User: The target is a cold-shock protein from Rhodobacterales, possibly just one domain of it. Its site is a set of strands and adjoining loops, and the binder is an antibody Fv.

Target: MRAGQEVKPHPAILHGEIVELEPELGYGFLRADDGQEVYFQKDGLVTGAWADLAVGARLRFREQDGEKGPFAVDVAPAAA

Starting design: VH: DVQLVESGGGLVQPGGSRKLSCAASGFTFSIYDMHWVRQAPEKGLEWVAYIRHDGGSIYYADTVKGRFTISRDNPKNTLFLQMTSLRSEDTAMYYCARQIWGRPRVRRALDVWGAGTTVTVSS VL: DIQLTQSPASLAVSLGQRVTISCRASESVFAYGRNALQWYQQKPGQPPKLLIYAASNLHSGVPARFSGSGSGTDFSLNIHPVEEDDIAMYFCQQGALRRSTFGGGTKLEIK

Predicted structure:
């Protein structure tokens, strides 16, 4: 939980695919299976290695609302 | 043929209530986040409220929080704004507006607007 | 909330000239890799119409004589060459925070 962020009970586990990645800057975007794009960053990755991520990789995650919009938390490779 | 049509405006006394509707057509309403924006006569635009496509997240401007309630009925393609405890400063043209879909990097751009409905709060 | 200050409040120019409208934010509108700053045109009696999103991207159908620039807190809308159809109010809008805000508007007239 990042400081100052809204806490929500038990967000659903979601799945998606990385569609954009900035490896050196530590962030990317995934497309969730419902078609929406969701922001994620290196600090949200809870398993696997950041360096192993690539566009096209499947992730599982939970969505949280933040002051600057929705973002992914508890991010992990789905096929790993 | 994308269209948003607001209704429910009119003259109301201070302290009164009014419920605005916005009918959507020509697009899949249930996947779009929606907003209300108002414009007082001869004034600028003021963002009023936001609701996520599934109704799961709602935010208000401080000027209306506690008095206005945004809601949506996705099966009926309709957005609502329930207004209570109306004040003279709530007099405005009220627009419903669609947030652009599928582009989080655009960050809440409003790509479709209705023609608006006028609420006049007169003492 | 992020406050947006537009300048000038109004201006009049000759056809064919360049117009620059400024929008200054009270804090950065940079969010998730982009500057969340939009520009809208509002002609008399009409609702606003999206012109520019994410600081510099033209919305579909907007003429190339409109352009946007800037980053962080300082942004500009540029119109060149100005045409009679451009008589309108122009508003900037930030979407960086959930609680979006608009600038005060700039009225453009033709001399």

What does the site offer?

Advisor: It combines aromatic residues (Y27, F29, Y39, F71) with many acidic ones (E20, D34, E37, E63, D65, E67) and a loop lysine, K68. Binder residues are marked heavy or light, and numbering runs sequentially along each chain. All structures and outcomes here are computed, so effects on binding are plausible guesses, not measurements.

User: How do heavy R107E and light L97T fare as a first step?

Advisor: Heavy R107 hydrogen-bonds to the backbone of target K68, and light L97 rests against target E67 and K68. The variant ranks lower, so the start remains the current lead. No reliable pose emerges, though an added acid may suit this acidic site poorly.

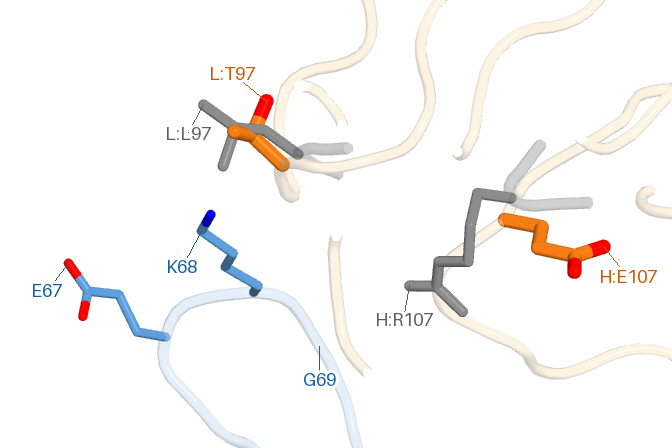
Light L97T and heavy R107E near target E67, K68 and G69, with old side chains gray, new ones orange and target residues blue. Only one of the repeated predictions is pictured each time, with dashes for its possible hydrogen bonds; some don't hold up in repeat predictions, and the text doesn't count them.

User: What about heavy S57K with light R98T?

Advisor: Heavy S57 grazes target D65, and light R98 shares a backbone hydrogen bond with target E67. The ranking is essentially unchanged, and the lead stays. Heavy K57 forms a salt bridge with D65, perhaps offset by light L97 leaving target K68. Light T98 keeps the backbone bond, which needs no particular side chain.

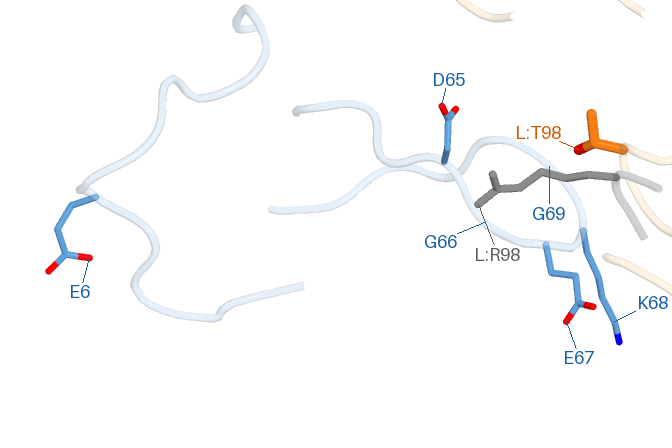
Light R98T beside target D65, G66 and E67.

User: And heavy S57L, light Y32F and light R98K?

Advisor: Heavy S57 and light R98 start as before. Light Y32 lies against target F29, Y39, K68 and G69, hydrogen-bonding to the G69 backbone. This combination ranks higher and becomes the current lead.

Light F32 trades F29 and that bond for target P70 and F71, while light R34 picks up F29. Heavy L57 meets P70, and light K98 forms a salt bridge with target D65, although heavy R105 loses its bridge to target E20. Broader nonpolar packing may help, but no replacement earns the credit alone.

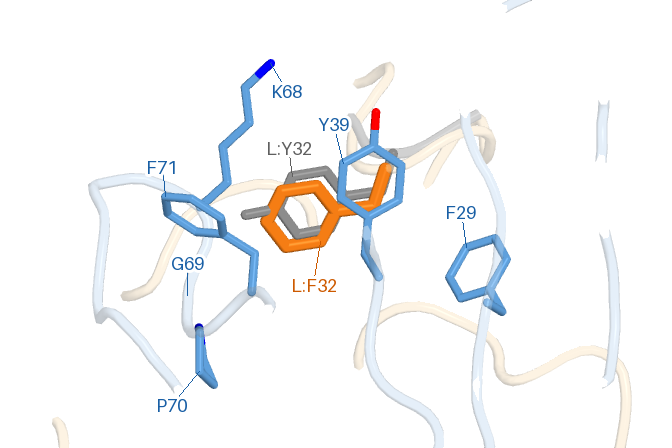
Light Y32F among target F29, Y39, P70 and F71.

User: What do heavy R105E and light G33P do?

Advisor: Heavy R105 now pairs with target E37, and light G33 brushes target Y27 and Y39. The result ranks far lower and is dropped. Its placement is uncertain; glutamate could repel E37, and proline could distort CDR-L1.

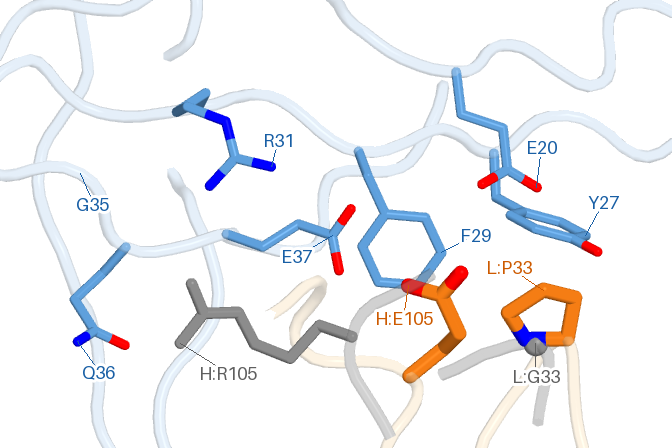
Heavy R105E and light G33P, laid onto the earlier design's pose, near target E20, Y27 and E37.

User: How about heavy R52L, light F30V and light L97V?

Advisor: Heavy R52 has a salt bridge with target E63, the light F30 backbone bonds to target K68, and light L97 touches target E67. These replacements rank lower, leaving the lead in place. Without a dependable pose, losing the charge pair is only a possible cause.

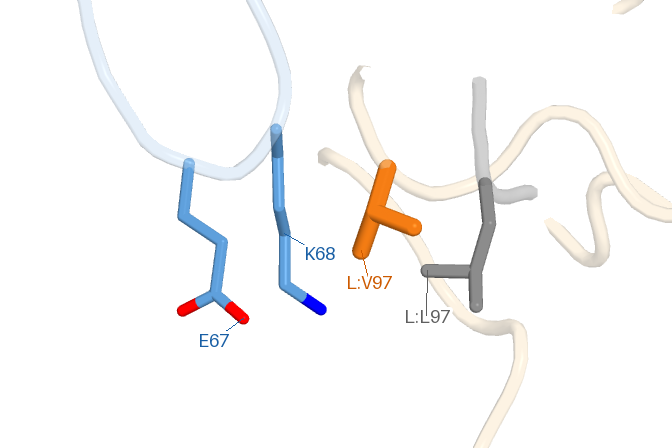
Light L97V next to target E67 and K68.

User: Suppose the step is heavy Y59G with heavy R108Q?

Advisor: Heavy Y59 hydrogen-bonds to target D65, while heavy R108 skims target K68, G69 and P70. The pair ranks lower and is set aside. Neither new residue holds a lasting contact, and light F30 and A31 both release K68, suggesting a looser predicted grip on that loop.

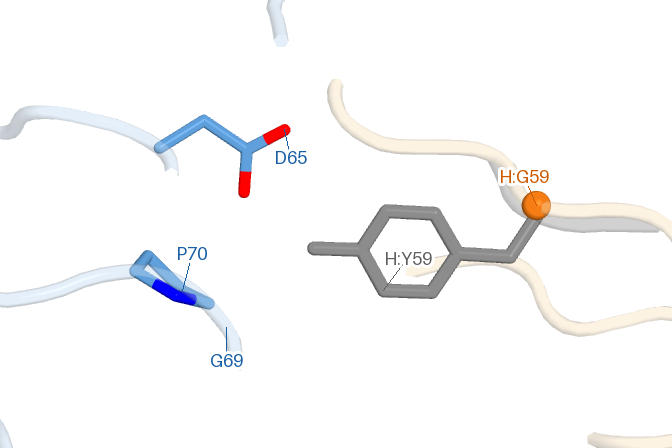
Heavy Y59G near target D65, G69 and P70.

User: What happens with light F32M and light A96W?

Advisor: Light F32 nestles among target Y39 and K68 through F71; light A96 only just reaches K68. This ranks far below the lead, which stands. The complex cannot be placed confidently. Methionine may be a poor substitute for a flat ring, or tryptophan may crowd the loop.

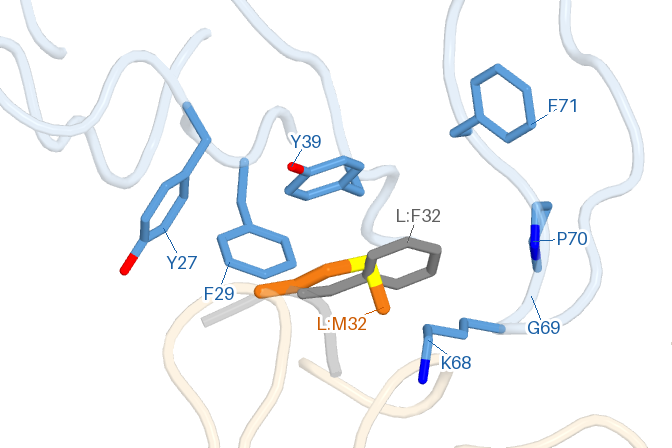
Light F32M amid target Y39, K68, P70 and F71.

User: And light G33A with light L97Y?

Advisor: Light G33 has faint contact with target Y27 and Y39, and light L97 leans on target E67. The design ranks higher, so both replacements carry forward. Light A33 packs against Y27, light Y97 spans target E67 and K68, and heavy R105 regains target E20. Both larger side chains plausibly fill spare space.

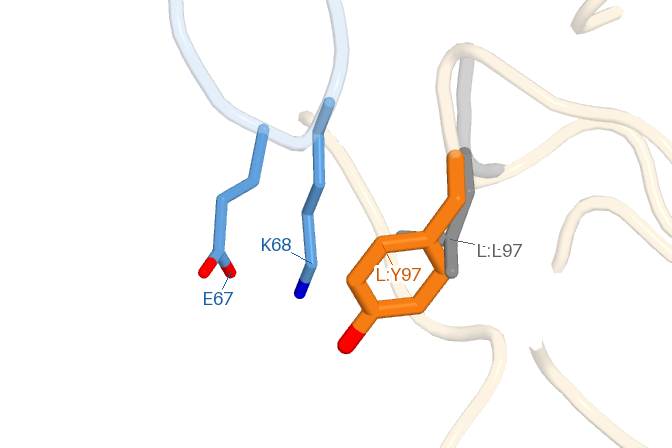
Light L97Y alongside target E67 and K68.

User: Where do heavy I31T and heavy R105G land?

Advisor: Heavy I31 grazes target Q36, and heavy R105 has its salt bridge with E20. Together the replacements rank higher, giving a new lead. Neither new residue makes much contact, but heavy W101 gains packing against target R31 and a bond to the target G35 backbone, and heavy R52 bonds to Q36. Glycine may let CDR-H3 settle differently, outweighing the lost bridge.

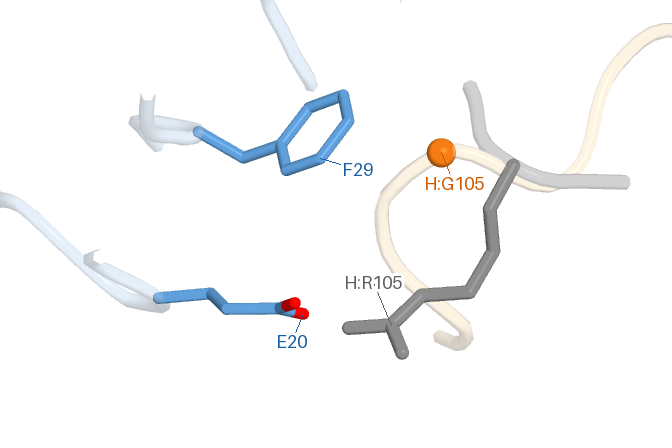
Heavy R105G near target E20 and F29.

User: What of heavy W101N and light A31D?

Advisor: Heavy W101 holds those R31 and G35 contacts, and light A31 sits against target K68. The ranking falls sharply, and the lead is kept. Heavy N101 finds no steady partner, and light D31 scarcely reaches K68 despite the opposite charge. Lost packing at either position could be responsible.

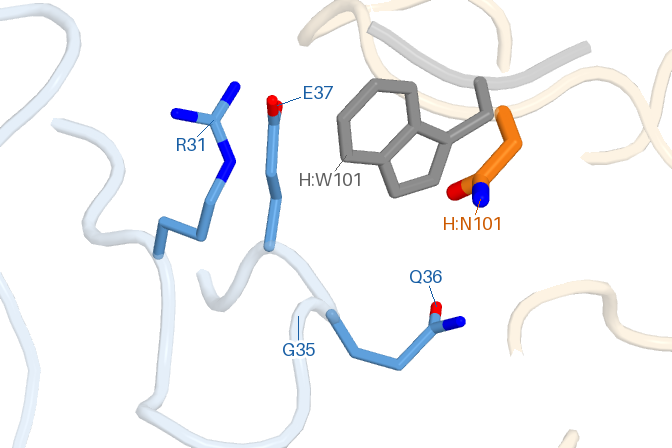
Heavy W101N by target R31, G35 and Q36.

User: How do heavy R103Y and light K98R compare?

Advisor: Heavy R103 brushes target E37. Light K98 pairs with target D65 and bonds to the backbones of target G66 and E67. The variant ranks lower and is discarded. Both new residues keep those contacts, while heavy R52 loses target Q36. The contacts explain little, though removing a positive charge near E37 might matter.

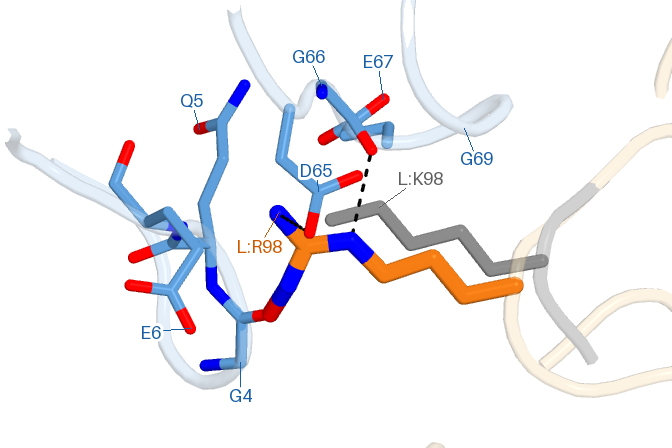
Light K98R with target D65, G66 and E67.

User: What follows from heavy R108E and light A31P?

Advisor: Heavy R108 lightly touches target K68 and G69, and light A31 rests on K68. This step ranks far lower, so nothing changes. No trustworthy pose is predicted. The acid may be repelled by the site, or proline may strain CDR-L1.

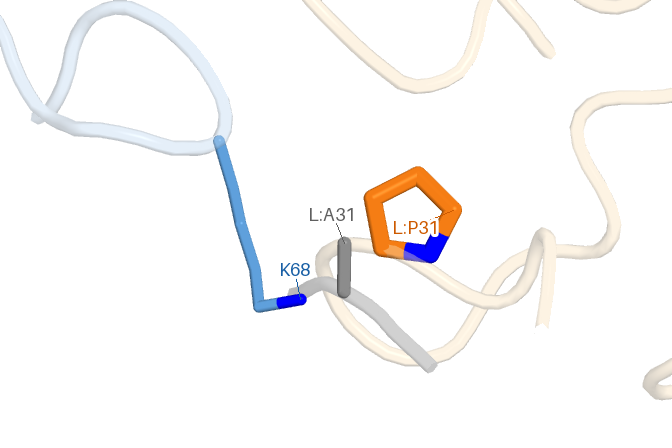
Light A31P beside target K68.

User: And heavy Y59H with light A31L?

Advisor: Heavy Y59 bonds to target D65, and light A31 contacts target K68. The current lead stays, as the pair ranks far lower. Heavy H59 loses D65 and merely skims target E6. Light L31 still meets K68, but light F30 loses its bond there and heavy L57 leaves target P70. Histidine may be too short, or leucine too bulky.

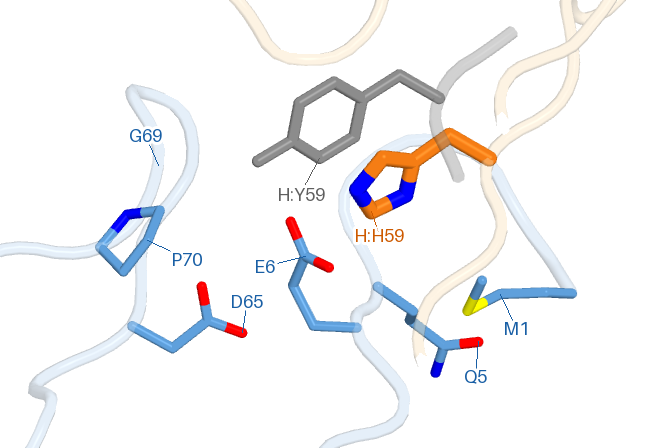
Heavy Y59H near target E6, D65 and P70.

User: What about heavy W101E and light A31E?

Advisor: Heavy W101 engages target R31 and G35, with light A31 again on target K68. Ranking far lower, this variant is not kept. The pose shifts: light E31 still touches K68, but heavy E101 has no stable contact, and heavy R107 loses the K68 backbone. Extra negative charge and the missing ring are both likely contributors.

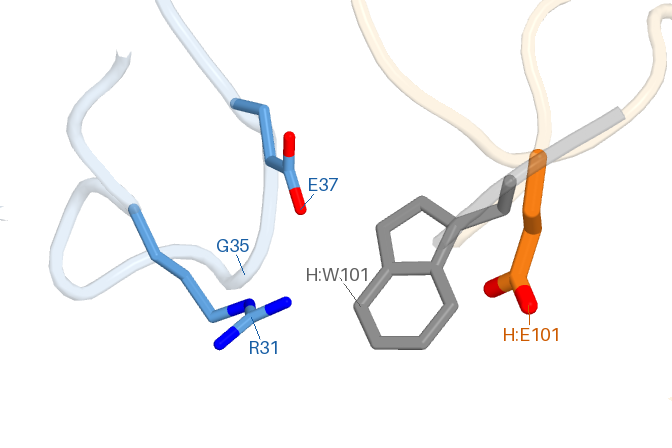
Heavy W101E near target R31, G35 and E37.

User: How do heavy G56W and heavy Q99A do?

Advisor: Neither original residue touches the target consistently. The pair ranks higher and takes the lead. The new residues make no steady contact either, so the effect is presumably indirect, perhaps through loop shape. Heavy T31 and W101 gain target Q36, and heavy R103 pairs with target E20. Heavy D54 no longer sits close to the like-charged target D34, though heavy R52 and H53 each lose a hydrogen bond.

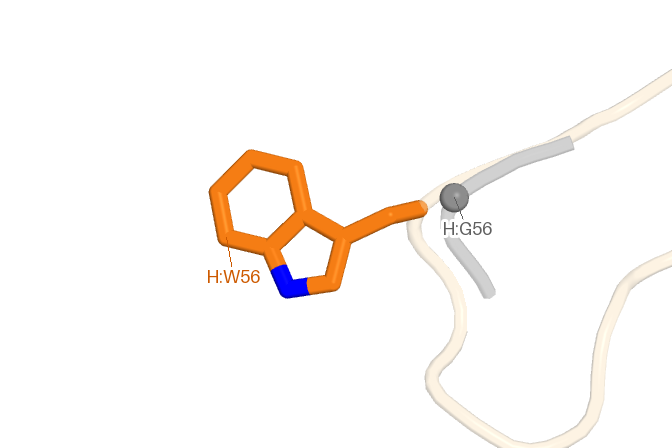
Heavy G56W, with no target residue close enough to draw.

User: Which design is best overall?

Advisor: That one, which ranks far higher than the start and has a confidently predicted interface. It carries heavy I31T, G56W, S57L, Q99A and R105G, plus light Y32F, G33A, L97Y and R98K.

Final design: VH: DVQLVESGGGLVQPGGSRKLSCAASGFTFSTYDMHWVRQAPEKGLEWVAYIRHDGWLIYYADTVKGRFTISRDNPKNTLFLQMTSLRSEDTAMYYCARAIWGRPGVRRALDVWGAGTTVTVSS VL: DIQLTQSPASLAVSLGQRVTISCRASESVFAFARNALQWYQQKPGQPPKLLIYAASNLHSGVPARFSGSGSGTDFSLNIHPVEEDDIAMYFCQQGAYKRSTFGGGTKLEIK

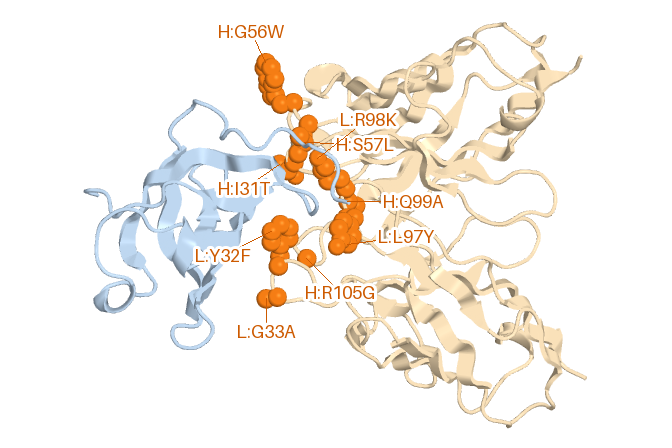
The whole final complex, target pale blue and binder pale orange, with side chains that differ from the start as orange spheres.

User: So what does this target want from a binder?

Advisor: The predictions favor aromatic and nonpolar packing around the target's D65 to F71 stretch, from light F32, light Y97 and heavy L57. Small side chains suit light 31 and 33, where alanines meet target K68 and Y27. Heavy P104 covers target F29 and Y39, while heavy W101 and H53 lie against target Q36.

They also favor positive or hydrogen-bonding partners for the target's acids: heavy R52 for E63, heavy R103 for E20 and E37, and light K98 and heavy Y59 for D65. Heavy R107 and R108 bond to the target backbone, whereas glycine serves at heavy 105.

They disfavor new acids in CDR-H3, prolines in CDR-L1, larger residues at light 31, and giving up heavy Y59, heavy W101 or the ring at light 32. Since every replacement comes with others, each of these preferences is an inference.